# Substitutions at the interface between a nanobody and FliW

A phenylalanine on a strand of the flagellar assembly factor FliW offers a binder both an aromatic ring to rest against and a backbone to pair with. Around it lie aliphatic side chains, several acidic residues and an arginine.

The target, FliW: MIILKSERFGELNIDENEIIYFPLGIPGVPFDRFIIKDLIEPVKWLIAIDDTDVAMLIIQPFKYFPDYGFELSDEIVSVLDAKSEEELEIYVSLLKYNDGVAANLKSPFVINKNKKIGVQILLEDDRYSFKEPIKK

The starting nanobody: QVQLVESGGGLVQAGGSLRLSCAASGFFLINYEMAWFRRAPGKEREFVAAIRSYDGATFYTDSVKGRFTISRDHAKNTVSLQMNSLRPEDTAVYYCATSAGYNDYRYWGQGTRVTVSA

Predicted structure:
């Protein structure tokens, strides 16, 4: 059990077994150990444990984008140590966009919920946008 | 390698039933659809039914609604098509296919032949 004090989040009691390791890192972010904390359904925080000022809002995308899907490369499957897609949880980050909120469908987070390994991948086809608006 | 293998085709009389199965292996697809298509002699391949992995939603072409049922067994990674009240017009080679993201069925089985006799 790790206790972190954060101005933004207050006192965080972190179960070490819930820490998600990103072996490839997250582009533009100098940290590789994260937790997920509920905010308000459906929104969660992805928080760097080494600096809790580094945090981003995430959602699971499929309720809002039911046709959203993609294939994982063999390399990514190996990094995740995944045996089936059912071990995986998918999140996308949120950002402010015009008068509302948009989702980054181009660069999803893929997390092995059993192994606590995550990656952020860049989807290489043109079907999905970095800033896809979400209806309120 | 991605493999889709259909089975369960055969000869059946009109009004009868058949159950097709598709075994899938070798892919990691996120929120995929498993679908059945068919190709009748002299015709183009047409959509029959699909099931989406995220929520289990099912889709059917109009000519099979109420007669065909698509289902999925997650544990065996198979999808099935229960075909009831078969008609001679259902005679075709039936193909299993999968897509990750709509409009892009990338992987196809070899097909299983269904013949419905009068």
């Amino acid at each position: 059990m790790i206790i972190l004090k954060s101005e933004r989040f207050g006192e965080l009691n972190i179960d070490e077994n819930e820490i998600i390791y990103f072996p490839l890192g997250i582009p533009g972010v100098p940290f590789d150990r994260f937790i997920i904390k509920d905010l308000i359904e459906p929104v969660k925080w992805l928080i760097a444990i080494d600096d809790t000022d580094v945090a981003m809002l995430i959602i699971q995308p499929f309720k809002y984008f039911p046709d959203y899907g993609f294939e994982l490369s063999d390399e990514i499957v190996s990094v995740l140590d995944a045996k089936s897609e059912e071990e995986l949880e998918i999140y996308v980050s949120l950002l402010k966009y015009n008068d509302g909120v948009a989702a980054n469908l181009k660069s999803p987070f893929v997390i092995n919920k059993n192994k606590k390994i995550g990656v952020q991948i860049l989807l290489e086809d043109d079907r999905y946008s970095f800033k896809e608006p979400i209806k309120k | 390698q991605v493999q889709l293998v259909e089975s369960g085709g055969g000869l059946v009389q009109a009004g009868g039933s058949l159950r097709l199965s598709c075994a899938a292996s070798g892919f990691f697809l996120i929120n995929y659809e498993m679908a059945w298509f068919r190709r009748a002699p002299g015709k183009e391949r047409e959509f029959v039914a699909a099931i989406r992995s995220y929520d289990g939603a099912t889709f059917y072409t109009d000519s099979v609604k109420g007669r065909f049922t698509i289902s999925r067994d997650h544990a065996k990674n198979t999808v099935s098509l229960q075909m009831n009240s078969l008609r001679p017009e259902d005679t075709a080679v039936y193909y299993c296919a999968t897509s990750a993201g709509y409009n892009d069925y990338r992987y196809w089985g070899q097909g299983t032949r269904v013949t419905v006799s009068a």

All structures here are predicted, and every binding outcome is computed from them, not measured. Numbering runs sequentially along each chain, without an antibody scheme, and residues belong to the binder unless assigned to FliW.

The first binding loop, CDR1, pairs with the strand carrying FliW's Phe70 and Leu72. CDR2 and CDR3 meet neighbouring loops, and framework Arg72 forms a salt bridge with FliW's Glu85.

## Leucine 29 to phenylalanine, asparagine 103 to glycine

Leu29 in CDR1 rests against FliW's Glu71, while Asn103 in CDR3 has no steady partner. If this candidate is tested, it should come out ahead of the starting design, and it becomes the current lead.

Phe29 keeps the same neighbour, but CDR3 gains contacts: Ala100 pairs with the backbone of FliW's Phe70, and Asp104 forms a salt bridge with FliW's Arg127. Glycine may let the loop settle closer, although neither substitution is isolated.

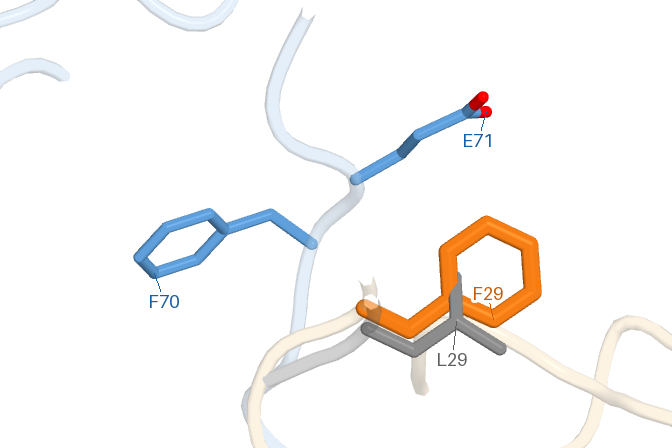
Leucine 29 to phenylalanine beside FliW's Phe70 and Glu71, with the old side chain gray, the new one orange and target residues blue. In every panel, a dashed line is a polar contact in that particular model; the text follows the consensus of the predictions, so the two can differ.

## Phenylalanine 28 to serine, phenylalanine 29 to asparagine, asparagine 31 to arginine

In CDR1, Phe28 nestles among FliW's Leu72, Val77, Ala82 and Leu88. Phe29 meets FliW's Glu71, and Asn31 hydrogen-bonds to the backbone of FliW's Pro66 and Tyr68. When introduced together, these substitutions are predicted to impair binding severely.

No reliable arrangement of the complex emerges. Small polar residues probably cannot replace the rings' packing, and arginine may not fit where asparagine does.

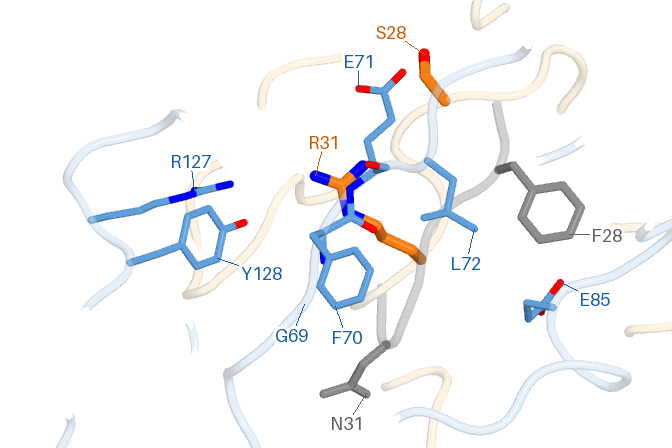
Phenylalanine 28 to serine and asparagine 31 to arginine, laid onto the earlier pose near FliW's Phe70, Leu72 and Arg127.

## Phenylalanine 28 to glycine, phenylalanine 29 to threonine, tyrosine 54 to tryptophan

Phe28 and Phe29 cover FliW's Leu72 and Glu71, and Tyr54 in CDR2 leans on FliW's Phe62. Evaluated computationally, the combination hurts binding badly.

The binder again cannot be placed with confidence. Removal of both CDR1 rings, shared with the previous candidate, is the likeliest cause.

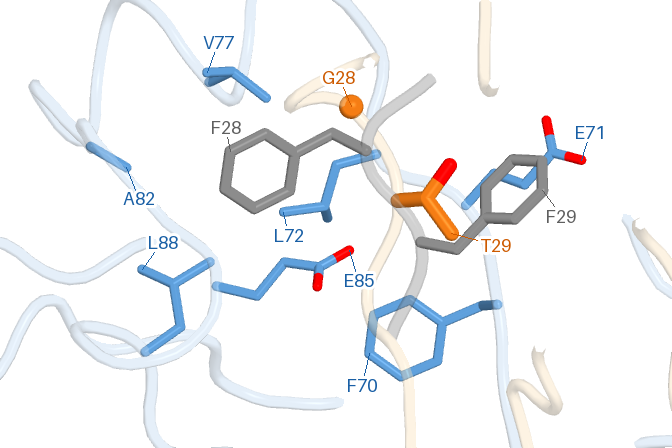
Phenylalanine 28 to glycine and phenylalanine 29 to threonine near FliW's Glu71, Leu72 and Val77.

## Tyrosine 102 to glycine, aspartate 104 to proline

In CDR3, Tyr102 lies against FliW's Asp67, Tyr68, Arg127 and Tyr128, and Asp104 pairs with that arginine. Relative to the current lead, the modelled interaction is neither appreciably stronger nor weaker, so the lead stands.

Gly102 retains a backbone hydrogen bond to FliW's Asp67, but the salt bridge goes, as does Ala100's bond to FliW's Phe70. These losses and that of the ring appear affordable together.

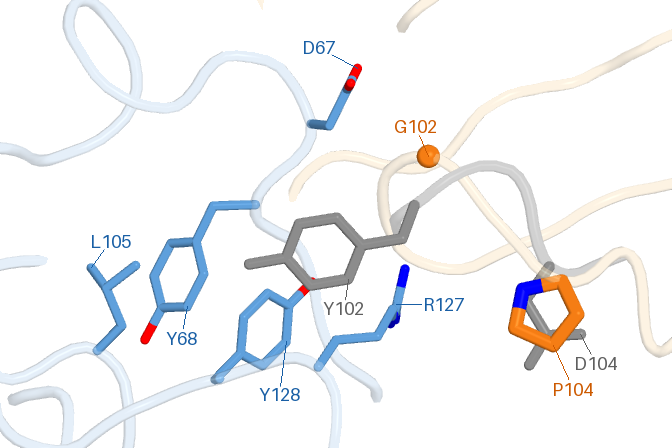
Tyrosine 102 to glycine and aspartate 104 to proline near FliW's Asp67, Tyr68 and Arg127.

## Asparagine 31 to tryptophan, tyrosine 32 to lysine

Asn31 touches FliW's Phe62 and bonds to the adjoining loop, while Tyr32 contacts FliW's Glu85. With both substitutions engineered in, the target is expected to find the nanobody a far looser partner.

The prediction gives no dependable contacts. Both bulky replacements of Asn31 accompany large losses, suggesting that its compact amide matters, though neither is made alone.

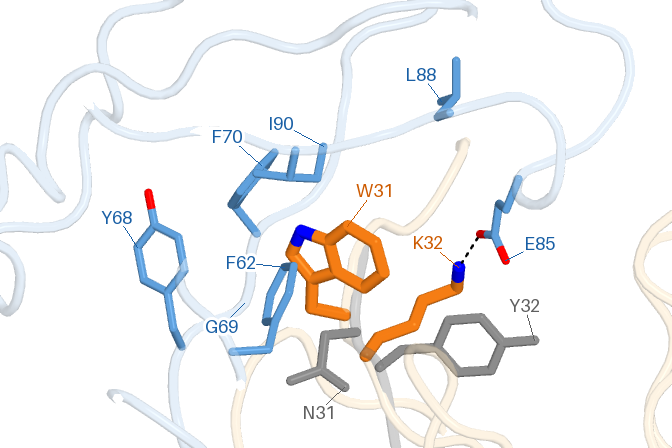
Asparagine 31 to tryptophan and tyrosine 32 to lysine near FliW's Phe62, Tyr68 and Glu85.

## Phenylalanine 29 to tryptophan, tyrosine 54 to glycine, glycine 101 to lysine

Phe29 and Tyr54 touch FliW's Glu71 and Phe62 respectively, and the Gly101 backbone bonds to FliW's Arg127. Adding these substitutions should make predicted binding weaker.

Trp29 keeps its neighbour, but position 54 loses its aromatic partner and Ala100 leaves FliW's Phe70. Lys101 lies against FliW's Arg127, where like charges may unsettle CDR3.

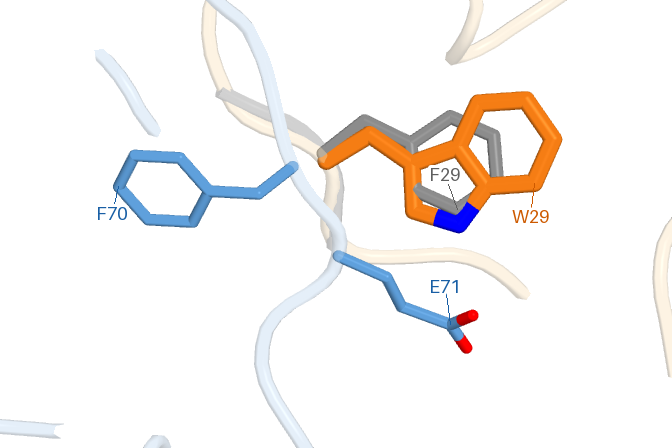
Phenylalanine 29 to tryptophan beside FliW's Phe70 and Glu71.

## Phenylalanine 29 to isoleucine, alanine 100 to tyrosine

Phe29 and Ala100 sit against adjacent strand residues, FliW's Glu71 and Phe70. If tested, this candidate should come out far behind the current lead.

Its placement is too uncertain to interpret, but a tyrosine ring plausibly needs more room than the alanine site offers.

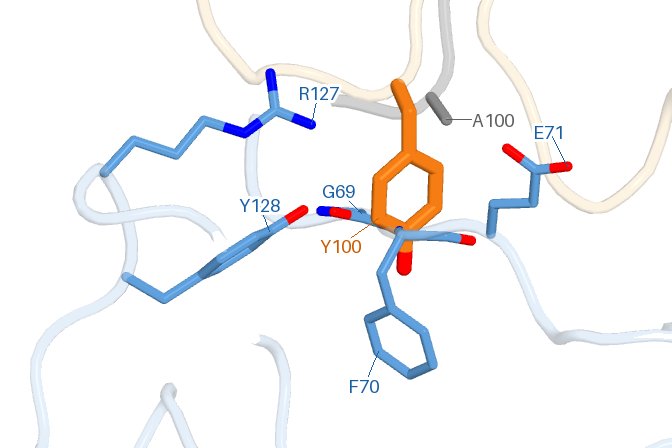
Alanine 100 to tyrosine, laid onto the earlier pose near FliW's Phe70 and Arg127.

## Alanine 100 to glutamine, arginine 106 to asparagine

Ala100 abuts FliW's Phe70, while Arg106 in CDR3 forms a salt bridge with FliW's Asp125 near the target's Arg127. Once introduced, the pair greatly impairs predicted binding.

No credible binding geometry results. Crowding at position 100 is again plausible, although removing the arginine's charge may contribute.

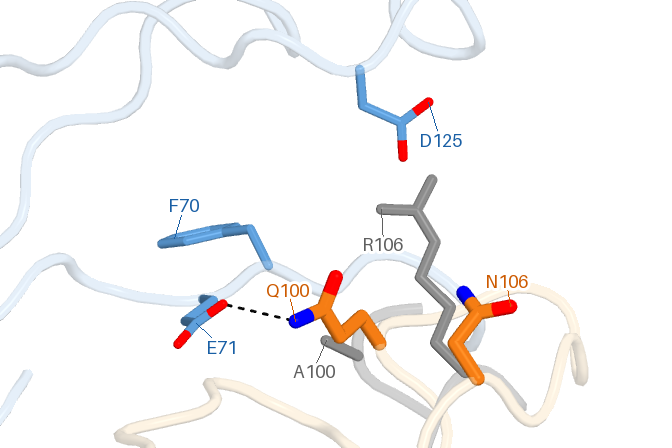
Alanine 100 to glutamine and arginine 106 to asparagine near FliW's Phe70, Glu71 and Asp125.

## Isoleucine 30 to phenylalanine, tyrosine 102 to alanine

Ile30 in CDR1 fills a hydrophobic pocket formed by FliW's Phe62, Phe70, Leu72 and Ile90, and Tyr102 covers FliW's Asp67 and Tyr68. In the computed evaluation, these substitutions hurt binding.

Phe30 additionally reaches FliW's Glu85 and Leu88, but framework Arg72 loses its salt bridge. Since removing the Tyr102 ring is tolerated in an earlier candidate, an overfilled pocket is the likelier explanation.

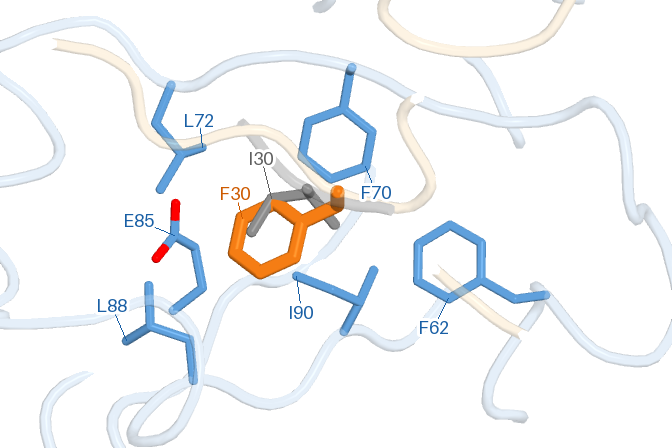
Isoleucine 30 to phenylalanine among FliW's Phe62, Phe70, Leu72 and Ile90.

## Phenylalanine 29 to leucine, isoleucine 30 to valine

Phe29 rests on FliW's Glu71, next to the pocket holding Ile30. Relative to the current lead, the smaller pair makes the modelled interaction weaker.

Both positions keep their partners. Ala100 loses its bond to FliW's Phe70, but that loss is tolerated elsewhere, so the contacts explain little. Valine may fill the pocket less completely.

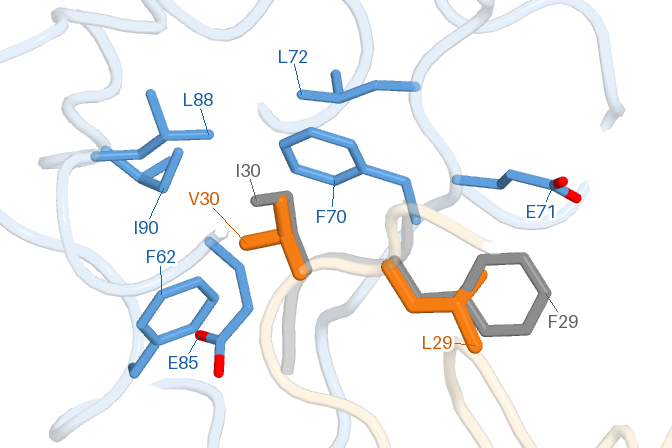
Isoleucine 30 to valine and phenylalanine 29 to leucine near FliW's Phe70, Glu71 and Ile90.

## Isoleucine 30 to leucine, arginine 52 to lysine, tyrosine 107 to threonine

Ile30 occupies the pocket, Arg52 in CDR2 pairs with FliW's Asp67, and Tyr107 in CDR3 hydrogen-bonds to FliW's Glu71. Engineered this way, the nanobody is predicted to be a much looser partner.

Leu30 remains in the pocket and Lys52 preserves the salt bridge, whereas Thr107 makes no lasting contact. The missing bond and altered branching at position 30 may both matter, but hardly explain so large a decline.

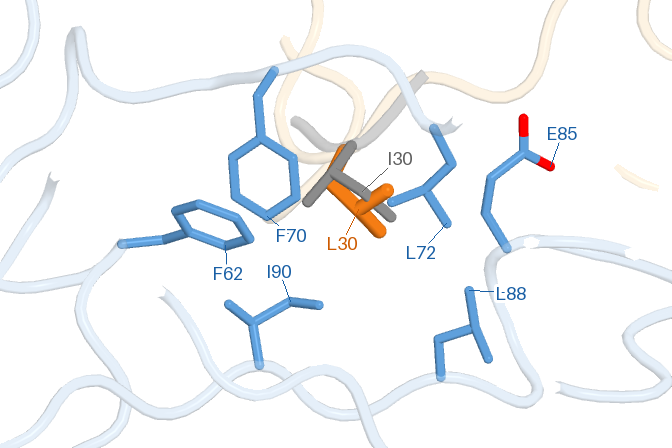
Isoleucine 30 to leucine among FliW's Phe62, Phe70, Leu88 and Ile90.

## Tyrosine 32 to asparagine, glutamate 33 to tyrosine, tyrosine 102 to glycine

Tyr32 touches FliW's Glu85. Glu33 in CDR1 sits near FliW's similarly charged Asp67, which Tyr102 also contacts. Adding these substitutions is expected to make binding tighter, and the candidate becomes the current lead.

Tyr33 now hydrogen-bonds to that aspartate, Gly102 keeps its backbone bond there, and Asn32 only grazes FliW's Glu85. Arg106 gains a salt bridge with FliW's Glu71. Relief of repulsion at position 33 is a reasonable inference, though that substitution is not isolated.

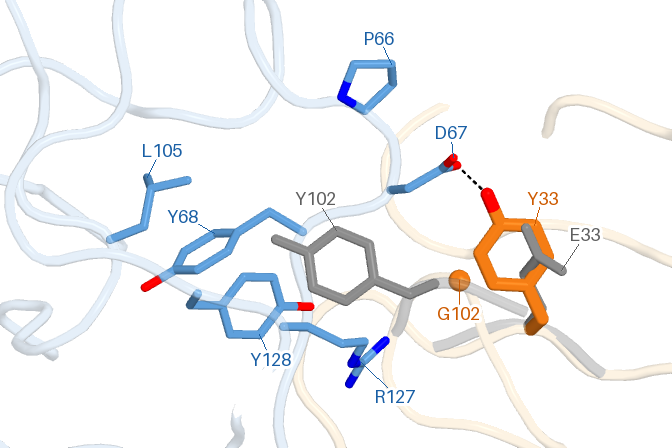
Tyrosine 102 to glycine and glutamate 33 to tyrosine near FliW's Asp67, Tyr68 and Arg127.

## Phenylalanine 29 to tryptophan, tyrosine 107 to phenylalanine

Both original residues meet FliW's Glu71, Phe29 by packing and Tyr107 by a hydrogen bond. Put to the test, this candidate should fall behind the current lead.

Trp29 maintains contact, but Phe107, lacking a hydroxyl, only brushes the glutamate. Both replacements of Tyr107 lose this bond and fare worse, which suggests that it is useful, although tryptophan may also carry a cost.

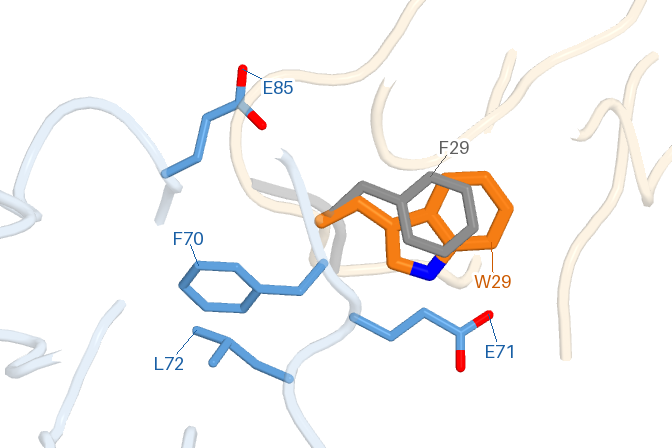
Phenylalanine 29 to tryptophan near FliW's Glu71, Leu72 and Glu85.

## Tyrosine 33 to arginine, arginine 106 to lysine

Tyr33 hydrogen-bonds to FliW's Asp67, and Arg106 pairs with FliW's Glu71. When introduced, these substitutions improve predicted binding, and both pass into the current lead.

Arg33 forms a salt bridge with the aspartate, while Lys106 preserves the one to the glutamate. Better charge pairing probably outweighs the hydrogen bonds lost to FliW's Glu86 and Arg127, though either substitution could contribute.

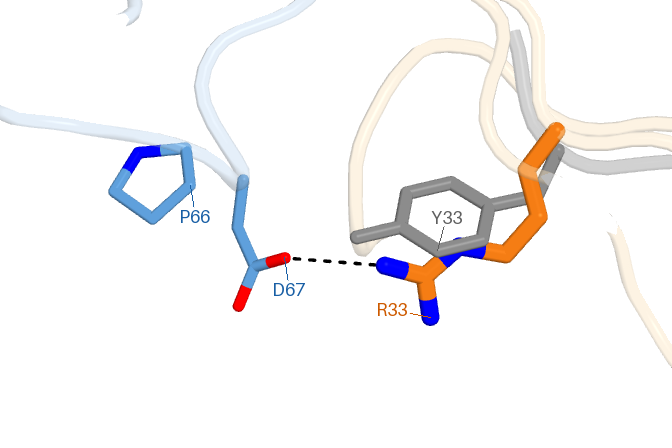
Tyrosine 33 to arginine beside FliW's Pro66 and Asp67.

## Isoleucine 30 to leucine, serine 53 to glycine, alanine 100 to serine

Ile30 and Ala100 both contact FliW's Phe70, while Ser53 in CDR2 scarcely reaches FliW's Glu85. Evaluated in the model, this combination hurts binding.

Leu30 exchanges contact with FliW's Phe62 for the target's Leu88, Gly53 has no steady partner, and Ser100 keeps its packing. Tyr54 loses a bond to the backbone of FliW's Lys63. A poorer pocket fit would be consistent with every other replacement of Ile30.

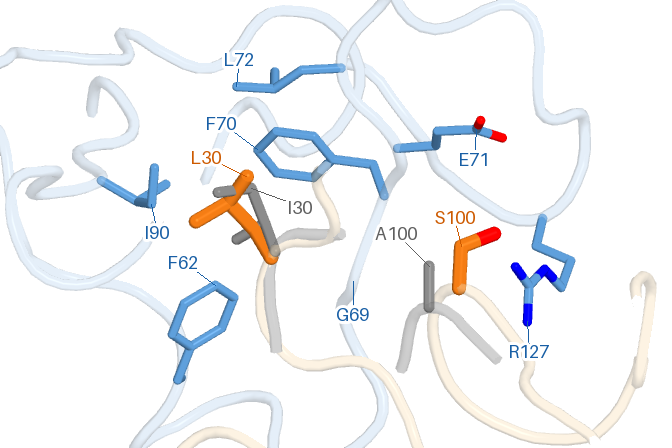
Isoleucine 30 to leucine and alanine 100 to serine near FliW's Phe62, Phe70 and Arg127.

## Phenylalanine 29 to lysine, tyrosine 54 to methionine

Phe29 lies on FliW's Glu71, while Tyr54 engages FliW's Phe62 and Lys63. With these substitutions built in, the target is expected to find the nanobody a looser partner.

Lys29 touches the glutamate without forming a salt bridge, Met54 loses the tyrosine's hydrogen bond, and framework Arg72 no longer pairs with FliW's Glu85. Positive charge apparently offers little here in exchange for the rings.

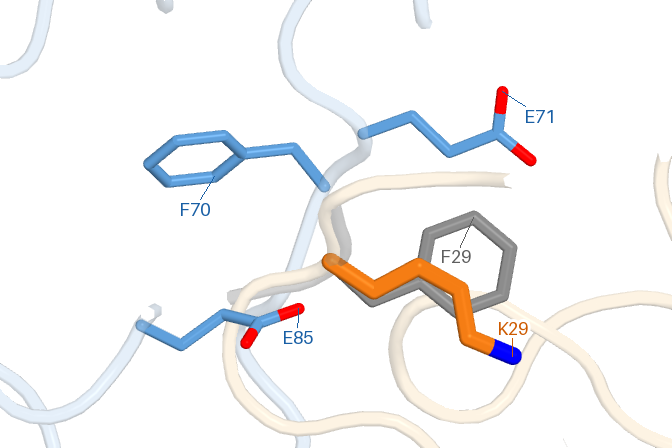
Phenylalanine 29 to lysine near FliW's Phe70, Glu71 and Glu85.

## Phenylalanine 28 to arginine, serine 53 to glutamate

Phe28 covers the patch around FliW's Leu72, Val77 and Leu88, and Ser53 lies just within reach of FliW's Glu85. Adding this pair should make computed binding weaker.

Arg28 keeps the backbone pairing but turns to form salt bridges with FliW's Glu71 and Asp74, while Phe27 takes over part of the patch. Glu53 brings like charge near FliW's Glu85. Lost hydrophobic packing and new repulsion probably outweigh the added bridges.

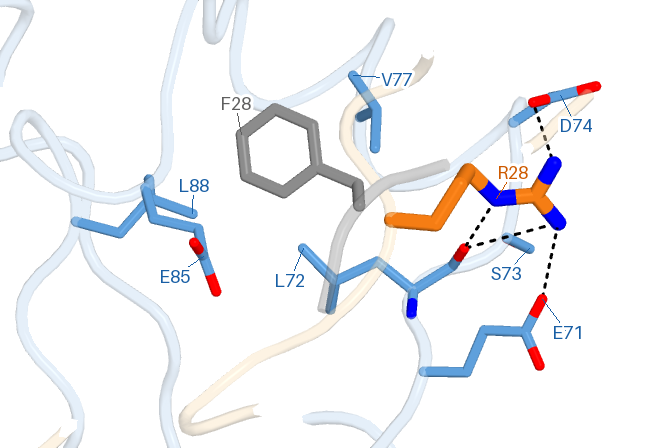
Phenylalanine 28 to arginine near FliW's Glu71, Leu72, Asp74 and Val77.

## The resulting design and what FliW favors

The best design overall carries leucine 29 to phenylalanine, tyrosine 32 to asparagine, glutamate 33 to arginine, tyrosine 102 to glycine, asparagine 103 to glycine and arginine 106 to lysine. It is predicted to bind far better than the starting nanobody, through a confidently modelled interface.

Its sequence: QVQLVESGGGLVQAGGSLRLSCAASGFFFINNRMAWFRRAPGKEREFVAAIRSYDGATFYTDSVKGRFTISRDHAKNTVSLQMNSLRPEDTAVYYCATSAGGGDYKYWGQGTRVTVSA

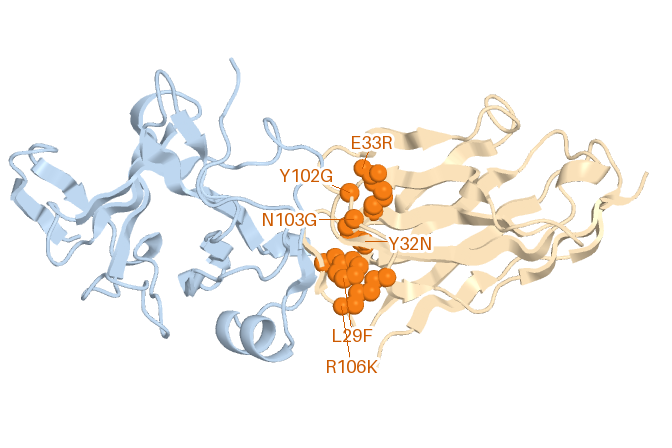
The final complex, with FliW pale blue, the binder pale orange and side chains that differ from the start as orange spheres.

Because the substitutions come in groups, preferences at single positions remain inferences. The predictions favor a CDR1 that pairs with FliW's strand and anchors itself through phenylalanine at 28 and isoleucine at 30, supported by phenylalanine at 29 and a compact asparagine at 31. Around this core they favor a small alanine at 100, tyrosines able to hydrogen-bond at 54 and 107, and basic residues facing acids: 33 and 52 at FliW's Asp67, 106 at its Glu71, and framework 72 at its Glu85. Glycine is acceptable at 102 and 103.

The predictions disfavor removing the CDR1 phenylalanines, reshaping position 30, adding bulk at 31 or 100, and placing acidic side chains beside FliW's Asp67 or Glu85.